Mutating a minibinder against an Acetobacter LprI-like protein

The target is the lysozyme inhibitor LprI-like N-terminal domain-containing protein from Acetobacter.

Target sequence: MLSALAFLRATQAHAAATSCPGTNTIEMNQCEGDALAQDEATHQKYAKAALAFLQKQITDTKDDDTLKVLKESQKAFQHSETAWKAYRDAECRAVFTNWQQGTLRVMMQLGCERRQTRQRTYTIWQNWLTFQDSTPPVLPRPETGLPGDNTHNR

Starting binder: NSDEERREELEQQIENLEEIIEEVIEQLEKAANGEPRPPYEVDFLIEILEGLLALLAKVIAALQ

The predicted pose of the binder on its target:
Amino acid sequence: MLSALAFLRATQAHAAATSCPGTNTIEMNQCEGDALAQDEATHQKYAKAALAFLQKQITDTKDDDTLKVLKESQKAFQHSETAWKAYRDAECRAVFTNWQQGTLRVMMQLGCERRQTRQRTYTIWQNWLTFQDSTPPVLPRPETGLPGDNTHNR
Amino acid sequence: NSDEERREELEQQIENLEEIIEEVIEQLEKAANGEPRPPYEVDFLIEILEGLLALLAKVIAALQ
Repeated sequence: MLSALAFLRATQAHAAATSCPGTNTIEMNQCEGDALAQDEATHQKYAKAALAFLQKQITDTKDDDTLKVLKESQKAFQHSETAWKAYRDAECRAVFTNWQQGTLRVMMQLGCERRQTRQRTYTIWQNWLTFQDSTPPVLPRPETGLPGDNTHNR
Repeated sequence: NSDEERREELEQQIENLEEIIEEVIEQLEKAANGEPRPPYEVDFLIEILEGLLALLAKVIAALQ
């Protein structure tokens, strides 16, 4: 009979395989930076899909009052994207400066940026790309695993 | 000779890894001793440490 401790250790070992090791901080930072670029590409895909879906509703709408609301929603989404990007950059710059001269300061900034980017992509999906009924979402649910997060969603 | 160059490179990699590992452990000890850290940063440091230890084991095995 396997102990609960042995199961927990095996589960944690699988999750750890997703880190960015390197033999120096340059390699570590490059690996994490490449992962961030992938997260940013996924974010752009989902943001473009949300805007495209709103544009389709605008194109399909004939009622003037509904059209006005849809155009305001499109503007609000675009504004939220600008505000979110500014928030992410400022928050993660604060992480970098809080690590002062530590050799891991760039890694911690990159981890912050990936966390914020994955959280934003999920928020876009949840709020703009899903339906209340059984209609399939416009795009699949994005990965919600975050650097240093619980690995049940990885 | 290329065998000596390879051994020297692996030994330098071990030294670099040990220095980074020591810093990560120091930061985790500070958090365990009550220095405030967001839970995300602690979990990320643990993830970094586990990856570095696995890599160190691979580099040591390559020397043998």

Every structure and binding outcome here is computed, and none is measured.

1. The design under evaluation is I20S/G51Y, and it is predicted to bind far more loosely than the starting binder, which remains the incumbent. Ile20, in the binder's first helix, rests against target Asn24, Thr25 and Met28, while Gly51, in its second helix, grazes target Ser19 and Pro21. The variant cannot be placed reliably on the target. Serine may give up useful nonpolar packing, and tyrosine may not fit where glycine does, but the two effects cannot be separated.

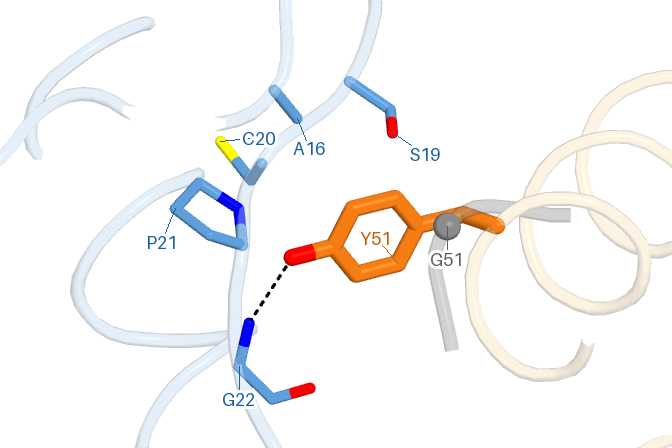
G51Y, with the old residue in gray, the new side chain in orange and target residues, including Ser19, Cys20 and Pro21, in blue. In every panel, a dashed line is a polar contact in that particular model; the discussion ignores those that don't recur across predictions.

2. For R37I/D43E, the predicted result is a gain in binding over the incumbent, and both mutations carry forward. Arg37, in the binder's loop, lies against target Trp99, whereas Ile37 has no lasting contact. In the second helix, Asp43 touches target Gly148, and the longer Glu43 reaches target Pro147 instead. The extra methylene may suit the proline ring, but these contacts do not clearly explain the gain, and neither mutation can take the credit alone.

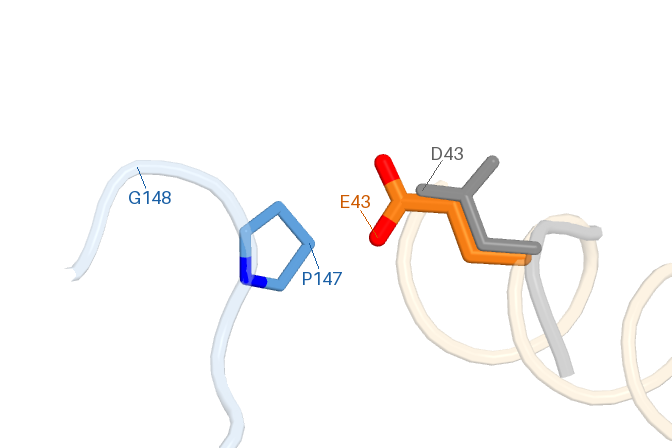
D43E with target Pro147 and Gly148.

3. The E23I/Y40E variant's predicted binding falls far short of the incumbent's. Binder Glu23, in the first helix, hydrogen-bonds to target Thr103, including its backbone, and binder Tyr40, in the second, leans on target Arg115. No trustworthy arrangement emerges for the variant. Isoleucine cannot make those side-chain hydrogen bonds, and glutamate lacks tyrosine's flat ring, however attractive its charge looks beside an arginine. Either loss could be responsible.

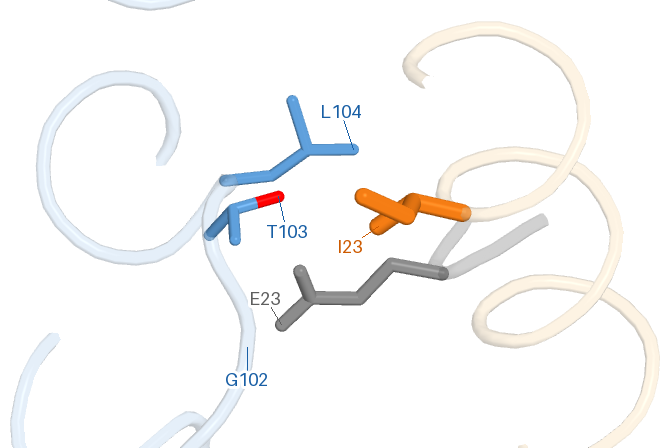
E23I with target Gly102, Thr103 and Leu104.

4. Next comes Y40W, which is predicted to bind more tightly than the incumbent and replaces it. Where binder Tyr40 meets only target Arg115, Trp40 keeps that contact and adds target Val95, Met108, Gly111 and Cys112. The larger indole ring probably covers a mostly nonpolar helical patch that tyrosine leaves open. Target Gly111, having no side chain, may give the ring room to settle.

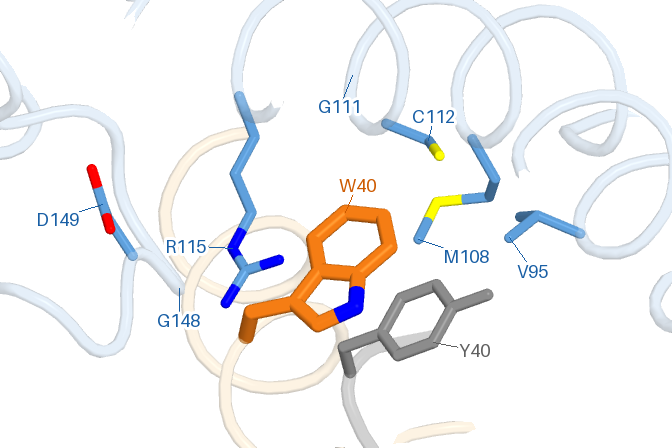
Y40W with target residues including Val95, Met108, Gly111, Cys112 and Arg115.

5. Modelled binding for W40Y/E41Q shows a loss relative to the incumbent. Binder position 40 is again left with only target Arg115. Next door, Gln41 preserves Glu41's hydrogen bond to target Trp99 and its contact with target Met108, though it no longer packs against the tryptophan. Binder Glu23 picks up target Leu104. Given design 4, the smaller ring is the likely cause, and the effect of E41Q alone is unknown.

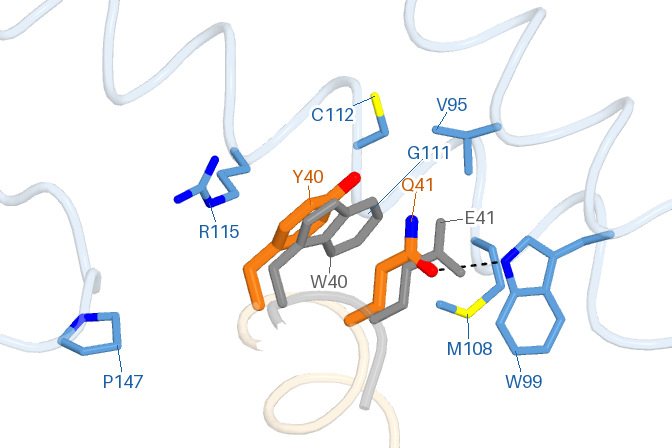
W40Y/E41Q with target residues including Val95, Trp99, Met108 and Arg115.

6. The I20H/E43Y variant underperforms the incumbent in predicted binding by a wide margin. Binder Ile20 sits against target Asn24, Thr25 and Met28, but His20 loses the methionine and only brushes target Thr23, Asn24, Thr25 and Thr103. Binder Glu43 has no consistent partner in this incumbent, and Tyr43 just skims target Gly148. A flat, polar ring may be a poor substitute for isoleucine, which would agree with design 1, although both designs carry a second mutation.

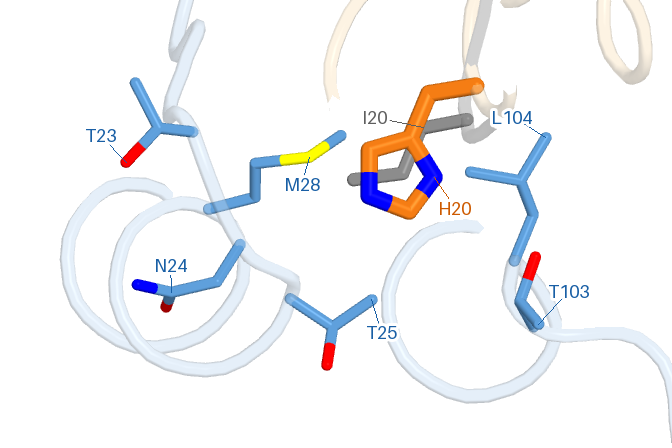
I20H with target residues including Thr23, Asn24, Thr25 and Met28.

7. With A61E, the binder is expected to hold the target about as tightly as the incumbent does, so the mutation is not kept. Position 61 lies near the end of the binder's second helix, where neither alanine nor glutamate makes a stable contact with the target. The added charge presumably faces solvent.

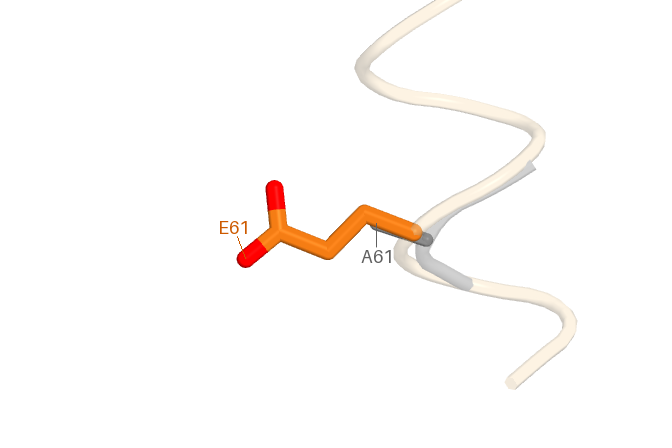
A61E, with no target residue near enough to draw.

8. For I20M, computed binding comes out roughly level with the incumbent, and isoleucine stays. Binder Met20 retains target Asn24, Thr25 and Met28 and extends to Thr23. Binder Asn16 and Glu47 gain hydrogen bonds to the target backbone at Thr23 and Gly148, respectively. Meanwhile, binder Phe44 trades target Glu32 for Pro147, and binder Leu45 loses target Met108. Another nonpolar side chain seems acceptable in this background, with gains and losses perhaps cancelling.

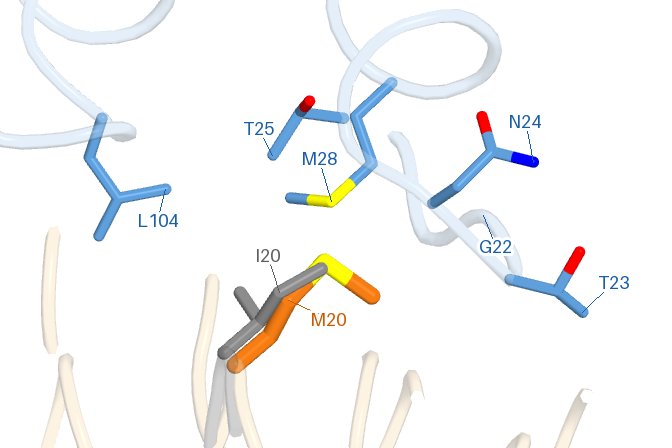
I20M with target residues including Thr23, Asn24, Thr25 and Met28.

9. The E47M variant's predicted binding parallels the incumbent's, and the mutation is dropped. Glu47, in the binder's second helix, touches Thr18 in a target loop, while Met47 finds no regular partner. Neither that contact nor the negative charge appears to contribute much in this background.

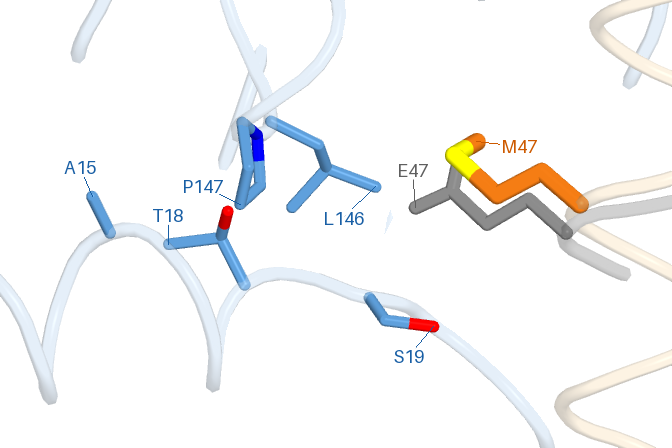
E47M with target residues including Thr18, Ser19 and Pro147.

10. Here the mutation is I48M, and the modelled binder is about as tight as the incumbent, which stands. Ile48, in the binder's second helix, contacts target Met107. Met48 also reaches target Met28 and Leu104, and binder Glu23 gains contact with that leucine too. The cost of ordering a flexible methionine may offset the extra nonpolar packing.

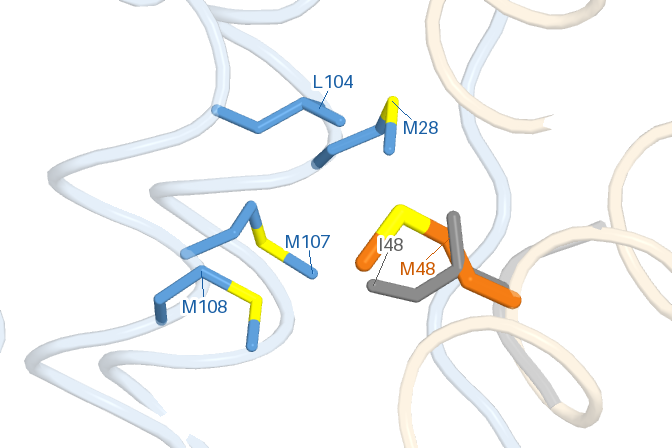
I48M with target Met28, Leu104, Met107 and Met108.

11. The binding prediction for Q13I is near parity with the incumbent, so glutamine is retained. Both side chains meet target Thr23 from the binder's first helix, but with isoleucine there, binder Leu17 loses that threonine. Binder Phe44 again moves from target Glu32 to Pro147, and binder Glu47 hydrogen-bonds to the backbone of target Gly148. Position 13 seems to accept either a polar or a nonpolar residue.

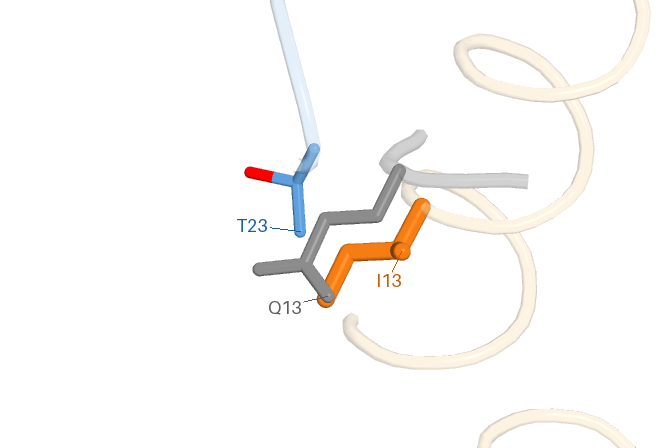
Q13I with target Thr23.

12. The A54E variant outperforms the incumbent in predicted binding and takes its place. Ala54, in the binder's second helix, has no persistent contact, and Glu54 only grazes target Ala17. Most of the change is elsewhere: binder Leu28 gains target Leu8, and the backbones of binder Glu47 and target Thr18 form a hydrogen bond. Binder Phe44 swaps target Glu32 for Pro147, and binder Leu45 loses target Met108. Glutamate's own contact hardly explains the gain, which may come indirectly from how the target's N-terminal stretch settles against the binder.

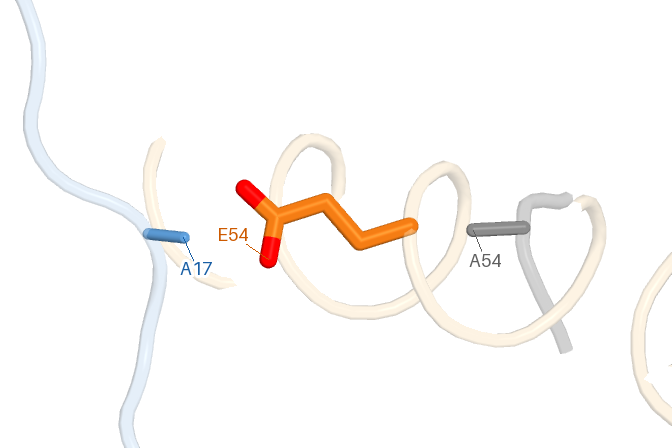
A54E with target Ala17.

13. The pair being evaluated is L17I/L45R, and the resulting binder is predicted to be much looser than the incumbent. Binder Leu17 lies against target Thr23 and binder Leu45 against target Trp99, but the variant has no dependable bound structure. Putting a long, charged arginine near target Trp99, Leu104 and Met108 looks the more disruptive change. Still, isoleucine branches closer to the backbone than leucine and could also disturb the first helix.

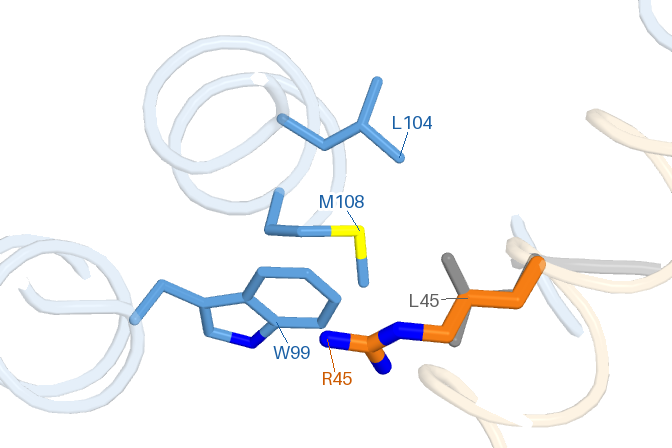
L45R, overlaid on the earlier design's pose, with target Trp99, Leu104 and Met108.

14. When I20M is examined with Glu54 in place, the result is a predicted loss of binding relative to the incumbent. As before, binder Met20 adds target Thr23 to isoleucine's contacts, and binder Asn16 hydrogen-bonds to that threonine's backbone. This time, binder Leu28, Trp40 and Glu50 lose target Leu8, Val95 and Ala17, respectively. The longer side chain may nudge the binder away from these distant contacts. A mutation that is neutral in one background need not be neutral in another.

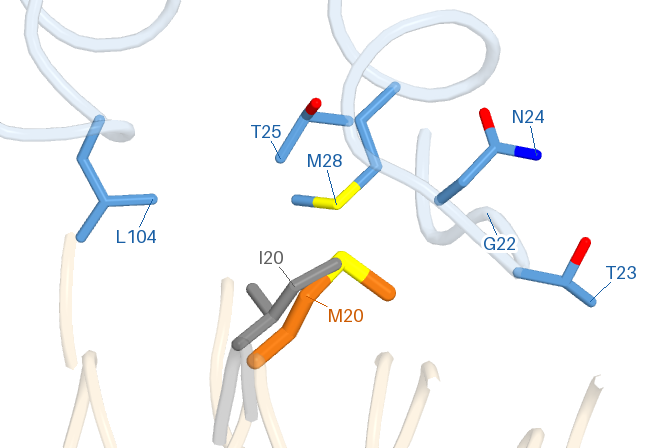
I20M with target residues including Gly22, Thr23, Asn24, Thr25 and Met28.

15. The W40Q variant's computed binding trails the incumbent's. Binder Gln40 keeps target Arg115 but gives up Val95, Met108, Gly111 and Cys112, and the binder shifts on the target. Binder Leu28, Glu43 and Phe44 lose target Leu8, Gly148 and Pro147, while binder Glu23, Phe44 and Leu45 gain target Leu104, Glu32 and Met108, respectively. A slim, polar amide apparently cannot cover the patch under the indole.

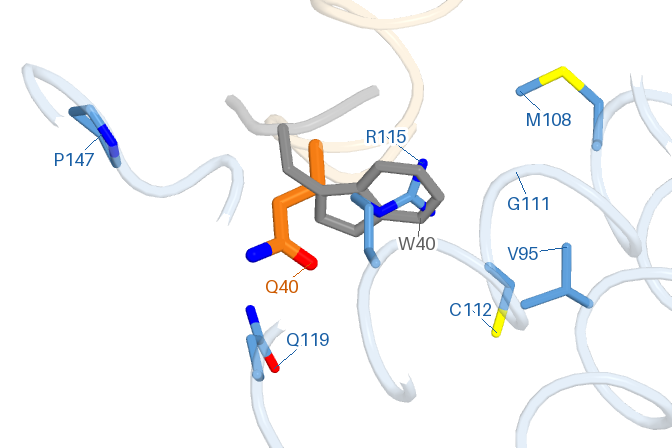
W40Q with target residues including Val95, Met108, Cys112 and Arg115.

16. Tested alone, W40Y gives a binder predicted to be far looser than the incumbent. Binder Tyr40 holds only target Arg115, and the binder moves, gaining and losing the same contacts as with glutamine. Being aromatic is evidently not enough, which suggests that tryptophan's size and shape are what count. The penalty is larger than in design 5, but both the background and position 41 differ, so the reason is uncertain.

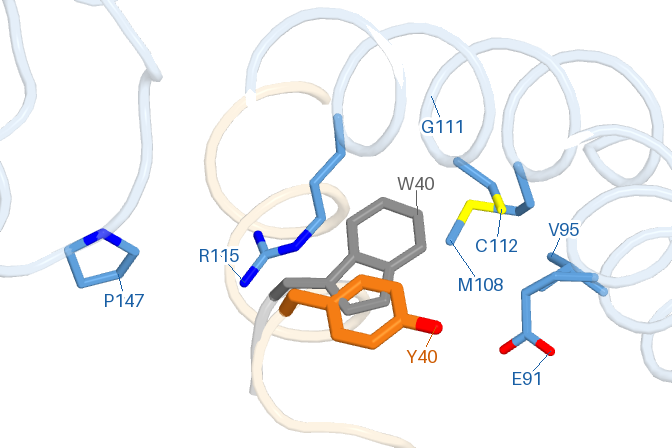
W40Y with target residues including Val95, Met108, Gly111, Cys112 and Arg115.

The best overall is design 12, which carries R37I/Y40W/D43E/A54E. It is predicted to bind far better than the starting binder, and its interface is modelled with confidence.

Final binder: NSDEERREELEQQIENLEEIIEEVIEQLEKAANGEPIPPWEVEFLIEILEGLLELLAKVIAALQ

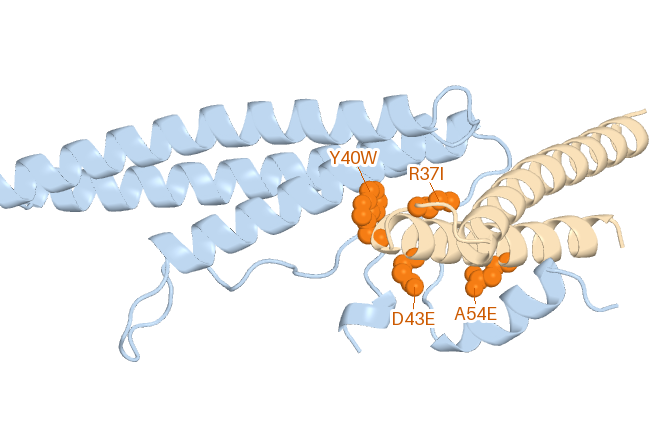
The final complex, with the target in pale blue, the binder in pale orange and side chains that differ from the start as orange spheres.

What the predictions favor most clearly is tryptophan at binder position 40, spanning target Val95, Met108, Gly111, Cys112 and Arg115. Nearby, binder Phe44, Leu45 and Ile48 present a nonpolar face to target Trp99, Met107 and Met108, and binder Glu41 hydrogen-bonds to that tryptophan, although Phe44 is never varied. At binder position 20, isoleucine is the safest partner for target Asn24, Thr25 and Met28. Glutamate is favored at binder position 54, probably indirectly, while Ile37 and Glu43 are supported only as a pair. Binder positions 13, 47, 48 and 61 tolerate the substitutions tried, without benefit.

The predictions argue against tyrosine or glutamine at binder position 40, and against methionine at 20 once Glu54 is present. From double mutations alone, they also suggest caution with a polar residue at 20, a charge at 45, bulk at 51 or the removal of binder Glu23. Extra contacts do not by themselves bring tighter predicted binding, so look for a side chain that fills its own patch while leaving the rest of the interface in place.